The target is a bacterial diphthamide synthase domain-containing protein.

Target sequence: MNQPRPTLLSWSSGKDSAWALHQLRQDPSIALKGIFTTVNAEAERVAIHGVRQSLLRDQAEALGLPLYTINLPYPCSNDDYQAAMSAFHQWASEQGIECIAFGDLFLEDVRDYRIQTLEGTGLTPLFPLWGSDTTVLSHTMIEAGLKARISCIQNDKLPRHWLGQSFDFTLLDNLPAAIDPCGENGEFHTFCYDGPMFRRPIPVRCGEEVVQEFASFIDLLPIDDR

Starting binder sequence: GKNLSGIEAAFNNSDDKLKAIAAQLREIAEKYKDDAKAIKEEFKKVFAAHGLGNKAIFKVLDKVPDDADALLEFGLQRAYIIVFKSGP

Backbone model:
Amino acid sequence: MNQPRPTLLSWSSGKDSAWALHQLRQDPSIALKGIFTTVNAEAERVAIHGVRQSLLRDQAEALGLPLYTINLPYPCSNDDYQAAMSAFHQWASEQGIECIAFGDLFLEDVRDYRIQTLEGTGLTPLFPLWGSDTTVLSHTMIEAGLKARISCIQNDKLPRHWLGQSFDFTLLDNLPAAIDPCGENGEFHTFCYDGPMFRRPIPVRCGEEVVQEFASFIDLLPIDDR
Amino acid sequence: GKNLSGIEAAFNNSDDKLKAIAAQLREIAEKYKDDAKAIKEEFKKVFAAHGLGNKAIFKVLDKVPDDADALLEFGLQRAYIIVFKSGP
């Protein structure tokens, strides 16, 4: 008798982690127990992409899953990050979690980073989307009703007017040939607000753009008054 | 309502981290501009020191053409990907 493996999913708020969740839910060998992400607790935002923590909670509620946040200091040294992740991995193992899933598609060095990070923890890394053809995957996501907005761009890869645009067939048709249609090379990041994995949409509106040296971001805000 | 407090702080940490790594990579590429083996070896040390080194990145780095500009472009892109993509 095979027991489904208790699993947590690394949650980026974006289309790839949302699609990974969709695949994991359809896998009878997996018991998806929740999603997790790193946050700057003082800012109440995702540590890397600045998505509001309230939007993450809205996503988790619409997914029907617990959200576990890993609080990072600002500034966050590499040692601070490692200590926070190690503490989280130990906690997860103590809760009976067997696997950590990631939405990575084809970057072997990122996958090896994840695998190396989990060595010695007792947690098995999973990559449910690994090796997908990203042209096919991007079309499959959109055809299934996944809806997302571009929340971040790499400044050297895409111009700023891409911020806030819908991840749809028009965007894919207009992407330069060198840009991965799923943004796997870091060219863009998305906020996923609807799809087959959500019980309800998470409506967002665009706010201020923030330009940094290497990346530019757009603030996304909830539409309701909660 | 407006809630802009902290948005710059979240972005600034990743941007500042990448700026520090980029400065190290640029300095190495300039110092050893005619010695691709030295650049590759020093880049591996930078990645390892920042917790970014692994077998896959070192294997790909070893295959980059022996050209300081190509090595720098690769190093900056990998640092970007790891800082901005692999953290969450």

All structures and outcomes described here are computed predictions, and none has been measured in an experiment.

The first mutant changes the binder's glycine 6 to leucine and tyrosine 80 to leucine, and is predicted to be harmful. Position 6, in helix 1, only grazes the target with either residue. In helix 4, Tyr80 lies against the target's Gln154, Gly186, Phe214 and Ala215, whereas leucine reaches only Gln154 and Phe214. The binder's Gln77 also loses its hydrogen bond to the backbone of target Asn185. Removing the broad ring is the likelier cause, though the changes are not tested separately.

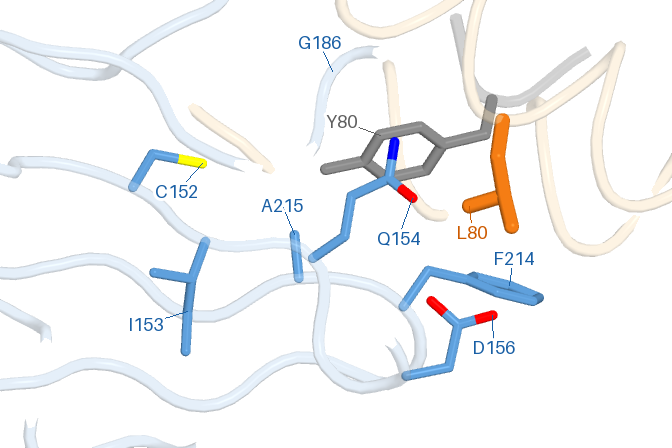
Tyrosine 80 to leucine, with the old side chain in gray, the new one in orange and target residues, including Gln154, Gly186, Phe214 and Ala215, in blue. Dashes in these pictures mark polar contacts in a single prediction; the discussion ignores those that don't recur across predictions.

Changing tyrosine 80 to glutamine and phenylalanine 84 to isoleucine is also predicted to be harmful. Gln80 retains only the target's Phe214. One helical turn along, Ile84 gives up the phenylalanine's contacts with target Ala215 and Phe217 and its backbone hydrogen bond to His49. The smaller side chains probably leave this largely nonpolar surface poorly covered.

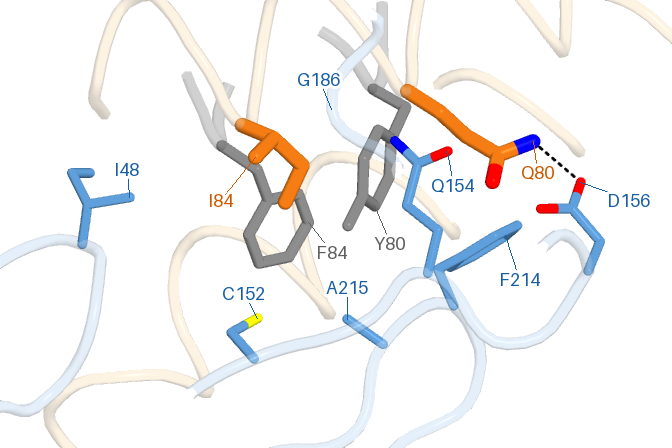
Tyrosine 80 to glutamine and phenylalanine 84 to isoleucine, near the target's Ile48, Gln154, Phe214 and Ala215.

A mutant pairing lysine 19 to tyrosine with alanine 56 to asparagine is predicted to be very harmful. In helix 1, Tyr19 stays against target Glu213 but leaves Phe214. In helix 3, Asn56 keeps the alanine's contacts with target Glu108, Asp109 and Asp112 and adds a hydrogen bond to Asp112. The binder's Tyr80 slips off target Ala215. These modest shifts do not explain so large a penalty or show which change is responsible.

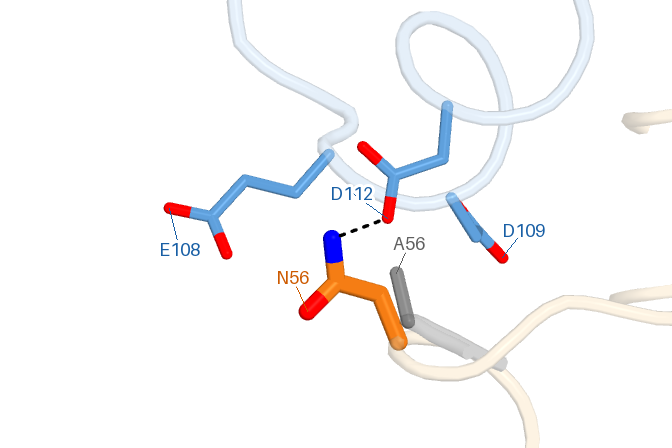
Alanine 56 to asparagine, beside the target's Glu108, Asp109 and Asp112.

On its own, lysine 85 to glutamate is predicted to be harmful. This helix 4 lysine rests against the target's Leu107 and forms a salt bridge with Glu184, and glutamate does neither. Reversing the charge near an acidic partner plausibly accounts for the result, which a new salt bridge from binder Arg26 to target Glu213 does not offset.

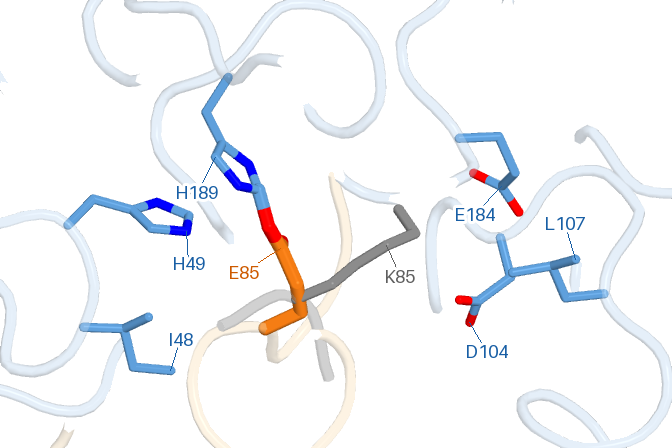
Lysine 85 to glutamate, with the target's Asp104, Leu107 and Glu184.

Glycine 53 to asparagine, in the loop before helix 3, is predicted to be harmless. A glancing contact with target Gln116 becomes a hydrogen bond from the binder's backbone, while binder Phe84 loses touch with target Phe217. With no net gain, the starting design remains the running best.

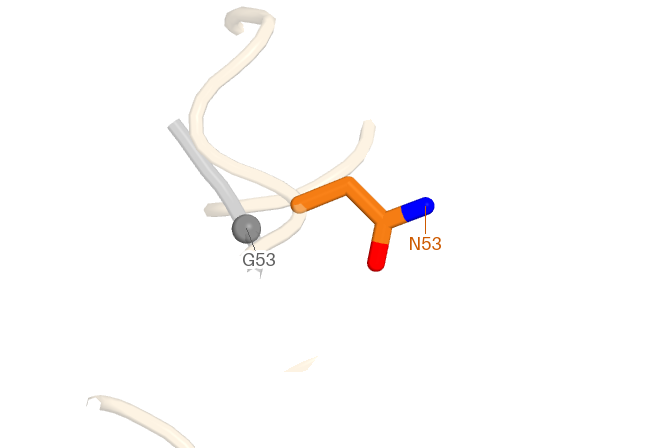
Glycine 53 to asparagine, with no target residue near enough to be drawn.

In the same loop, asparagine 54 to glutamine is predicted to be harmless too. Asn54 hydrogen-bonds to the backbone of target Asp109 and touches Asp112, while the longer glutamine trades these for contact with target Tyr113. Either arrangement seems acceptable, and the change is not kept.

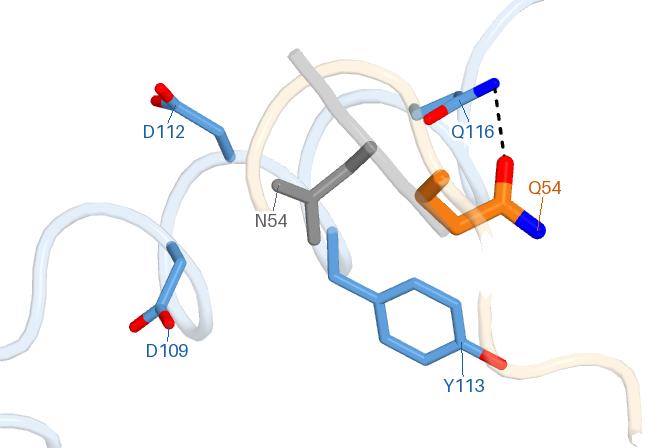
Asparagine 54 to glutamine, near the target's Asp109, Asp112 and Tyr113.

The mutant changing tyrosine 80 to arginine is predicted to be harmful. Arginine gains a salt bridge with the target's Asp156 but loses Gly186 and Ala215, and binder Gln77 no longer hydrogen-bonds to target Gln154 or Asn185. Leucine and glutamine also miss Gly186 and Ala215, which suggests that a flat aromatic ring fits this site better than an aliphatic, polar or charged chain.

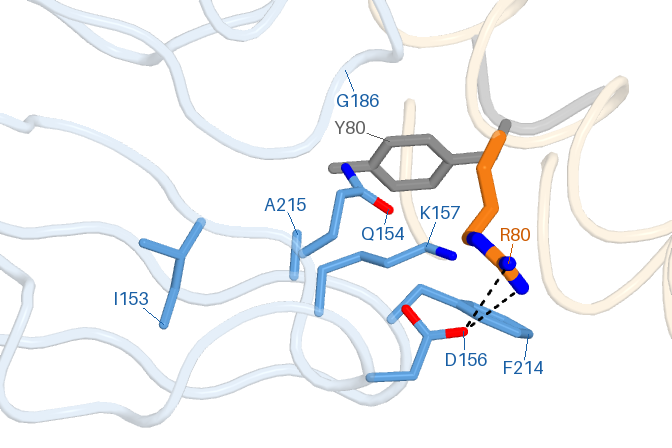
Tyrosine 80 to arginine, among the target's Gln154, Asp156, Gly186, Phe214 and Ala215.

In helix 1, phenylalanine 11 to asparagine is predicted to be helpful. The phenylalanine touches the target's His49, Gly50, Val210, Gln212 and Phe217. Asparagine keeps only His49 and Phe217, but adds a hydrogen bond to the His49 backbone. Nearby, binder Ile7 shifts from target Arg45 to Phe217, and binder Ala9 and Asn13 gain hydrogen bonds to target Asn40 and Pro73, respectively. A small amide may satisfy the target's backbone and let the helix settle, outweighing the lost contacts. This mutant becomes the running best.

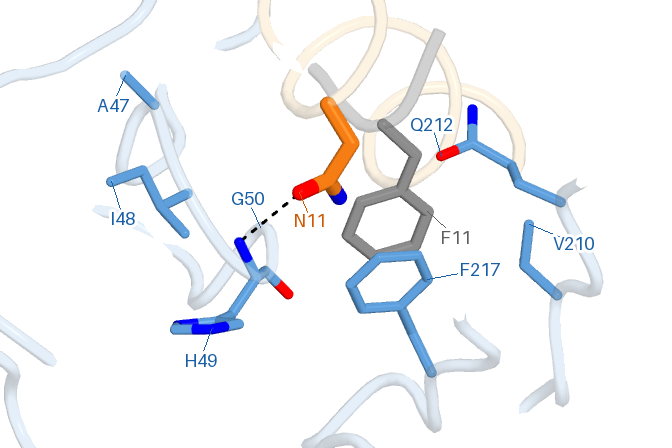
Phenylalanine 11 to asparagine, with the target's His49, Gly50, Val210, Gln212 and Phe217.

Adding asparagine 3 to tyrosine and glycine 87 to phenylalanine is predicted to be harmless. Both lie in the binder's terminal loops. Tyr3 brushes target Glu208 where asparagine has no lasting contact, and Phe87, like the glycine, only skims target Ile48 and Tyr81. Neither ring appears to find a pocket, and neither is carried forward.

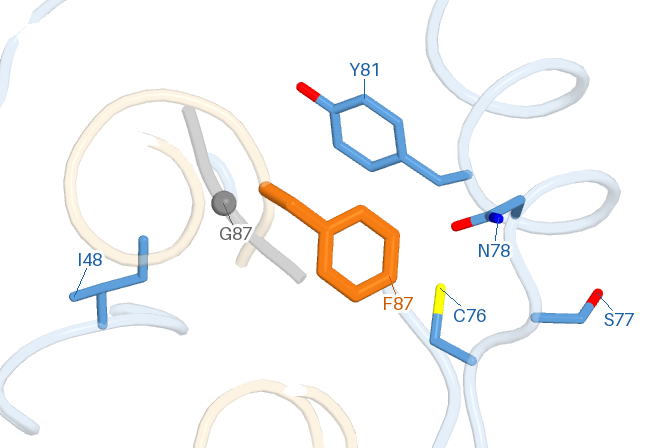
Glycine 87 to phenylalanine, near the target's Ile48, Asn78 and Tyr81.

Together, glycine 6 to tryptophan and aspartate 15 to leucine are predicted to be harmful. Where glycine makes little contact, Trp6 spreads over the target's Arg45, Gly50, Val210, Ile218 and Asp219, and position 15 moves from target Gln212 to Phe214. However, their helix 1 neighbors Ile7, Glu8 and Ala10 lose target Asp219, Val210 and Arg45, respectively. The bulky indole may displace useful contacts, although Leu15 could share the blame.

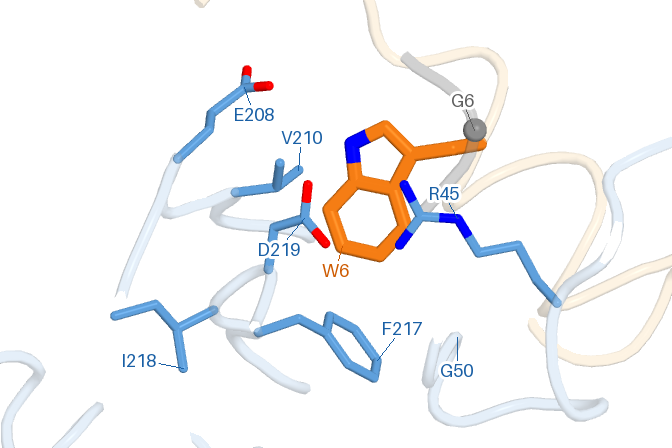
Glycine 6 to tryptophan, with the target's Arg45, Gly50, Val210, Ile218 and Asp219.

The combination of isoleucine 7 to leucine and serine 86 to valine is predicted to be helpful. Leu7 keeps the target's Val210, Phe217 and Asp219 and also reaches Gly50 and Ile218, perhaps because it branches farther from the backbone of helix 1. At the end of helix 4, Val86 keeps the serine's contact with target Tyr113 and its backbone hydrogen bond to Tyr81. The contacts point toward Leu7, but neither change is tested alone. Both join Asn11 in the running best.

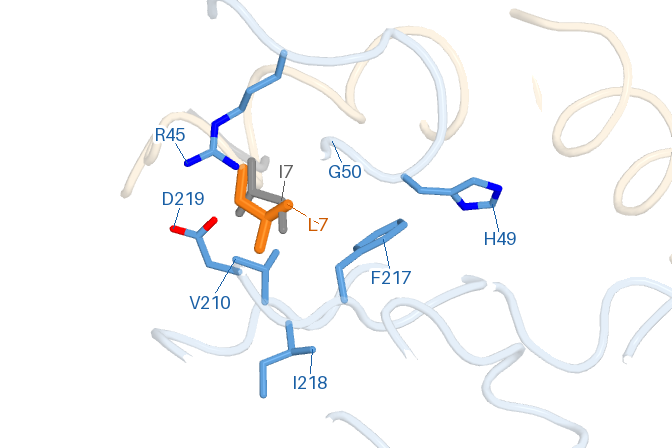
Isoleucine 7 to leucine, among the target's Gly50, Val210, Phe217, Ile218 and Asp219.

Isoleucine 82 to leucine, in helix 4, is predicted to be harmless. Leucine settles against the target's Asp109 and Val110, which isoleucine hardly reaches. The closer fit brings no clear advantage, so the running best keeps Ile82.

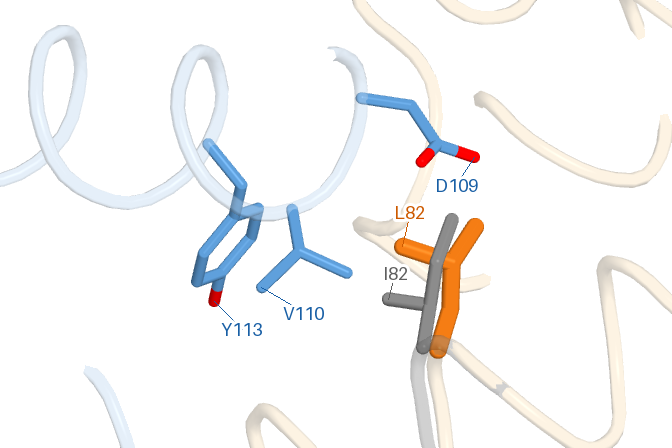
Isoleucine 82 to leucine, beside the target's Asp109, Val110 and Tyr113.

In helix 3, valine 60 to glutamine is likewise predicted to be harmless. Valine has no lasting contact with the target, and glutamine just reaches its Asp109. The position seems peripheral, and the change is left out.

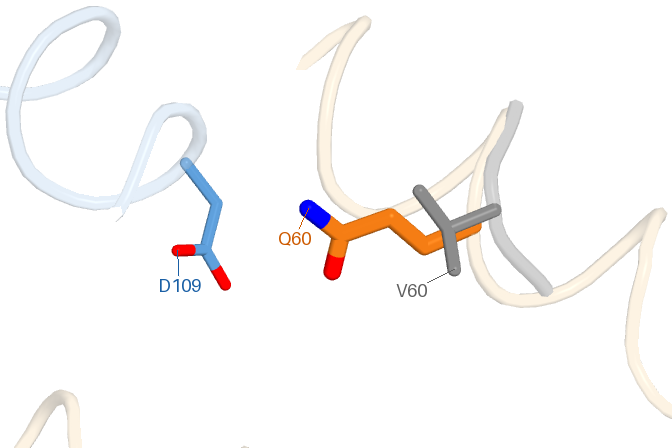
Valine 60 to glutamine, near the target's Asp109.

A mutant carrying both valine 60 to glutamine and isoleucine 82 to leucine is again predicted to be harmless. Both new side chains meet target Asp109, Leu82 also touches Val110, and binder Asn54 and Ala56 gain interactions with target Asp112. Across the interface, binder Asn13 and Asp16 lose hydrogen bonds to target Pro73 and Tyr74. The gains and losses may cancel, and the running best stands.

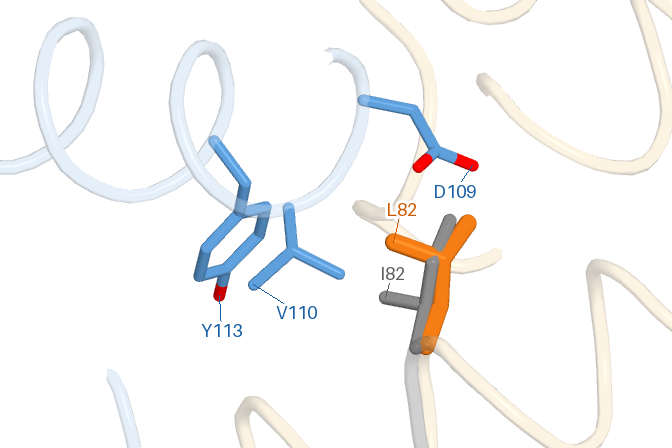
Isoleucine 82 to leucine in the paired mutant, with the target's Asp109, Val110 and Tyr113.

Changing alanine 9 to leucine in helix 1 is predicted to be harmless. Alanine only grazes the target's Asn40, while Leu9 makes a backbone hydrogen bond to it and lies against target Glu42, Ala43 and Tyr74. This partly polar patch may offer little reward for a hydrophobic side chain, and the change is not kept.

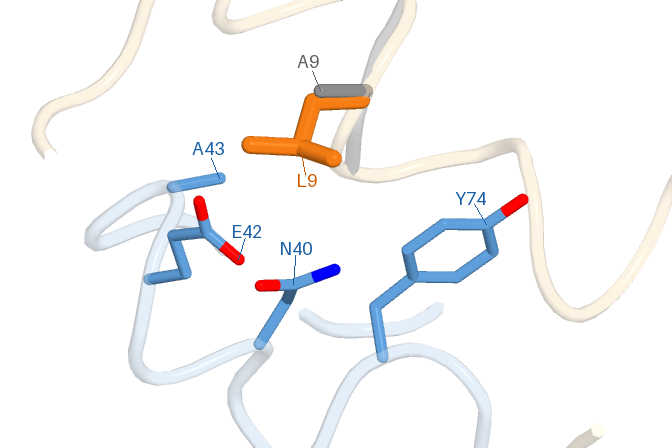
Alanine 9 to leucine, with the target's Asn40, Glu42, Ala43 and Tyr74.

The best design overall carries phenylalanine 11 to asparagine, isoleucine 7 to leucine and serine 86 to valine. It is predicted to be far better than the start, and its interface is modelled with confidence.

Final binder sequence: GKNLSGLEAANNNSDDKLKAIAAQLREIAEKYKDDAKAIKEEFKKVFAAHGLGNKAIFKVLDKVPDDADALLEFGLQRAYIIVFKVGP

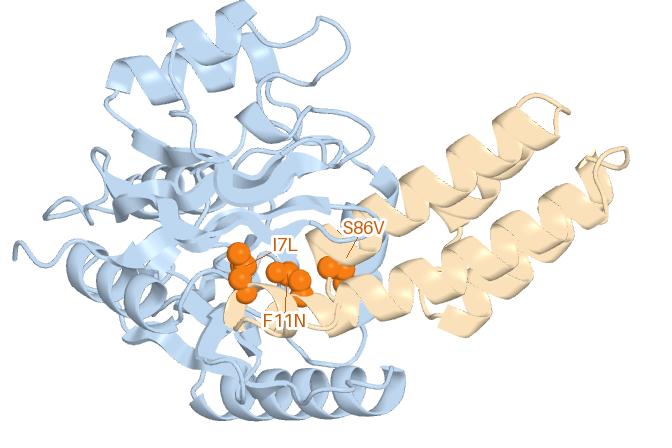
The whole final complex, with the target in pale blue, the binder in pale orange and the side chains that differ from the start as orange spheres.

The predictions favor a binder that holds this target mainly through helices 1 and 4. On helix 1, they prefer a small amide at position 11 that can hydrogen-bond to the backbone of target His49. They also favor leucine at position 7, against target Val210, Phe217 and Ile218, at least when paired with valine at position 86. On helix 4, they favor tyrosine at position 80, spanning target Gln154, Gly186, Phe214 and Ala215, and a positive lysine at position 85 facing target Glu184. Binder Phe84, against target Ala215 and Phe217, also looks worth keeping, though it is changed only alongside Tyr80.

The changes to avoid are removing the ring at position 80, putting an acid at position 85, pairing Trp6 with Leu15 and, above all, pairing Tyr19 with Asn56. Binder positions 3, 9, 53, 54, 60, 82 and 87 tolerate the residues tried without benefiting from them. Added contact alone is a poor guide to predicted binding here, and the favored side chains appear to be those that match the local shape and polarity of the target.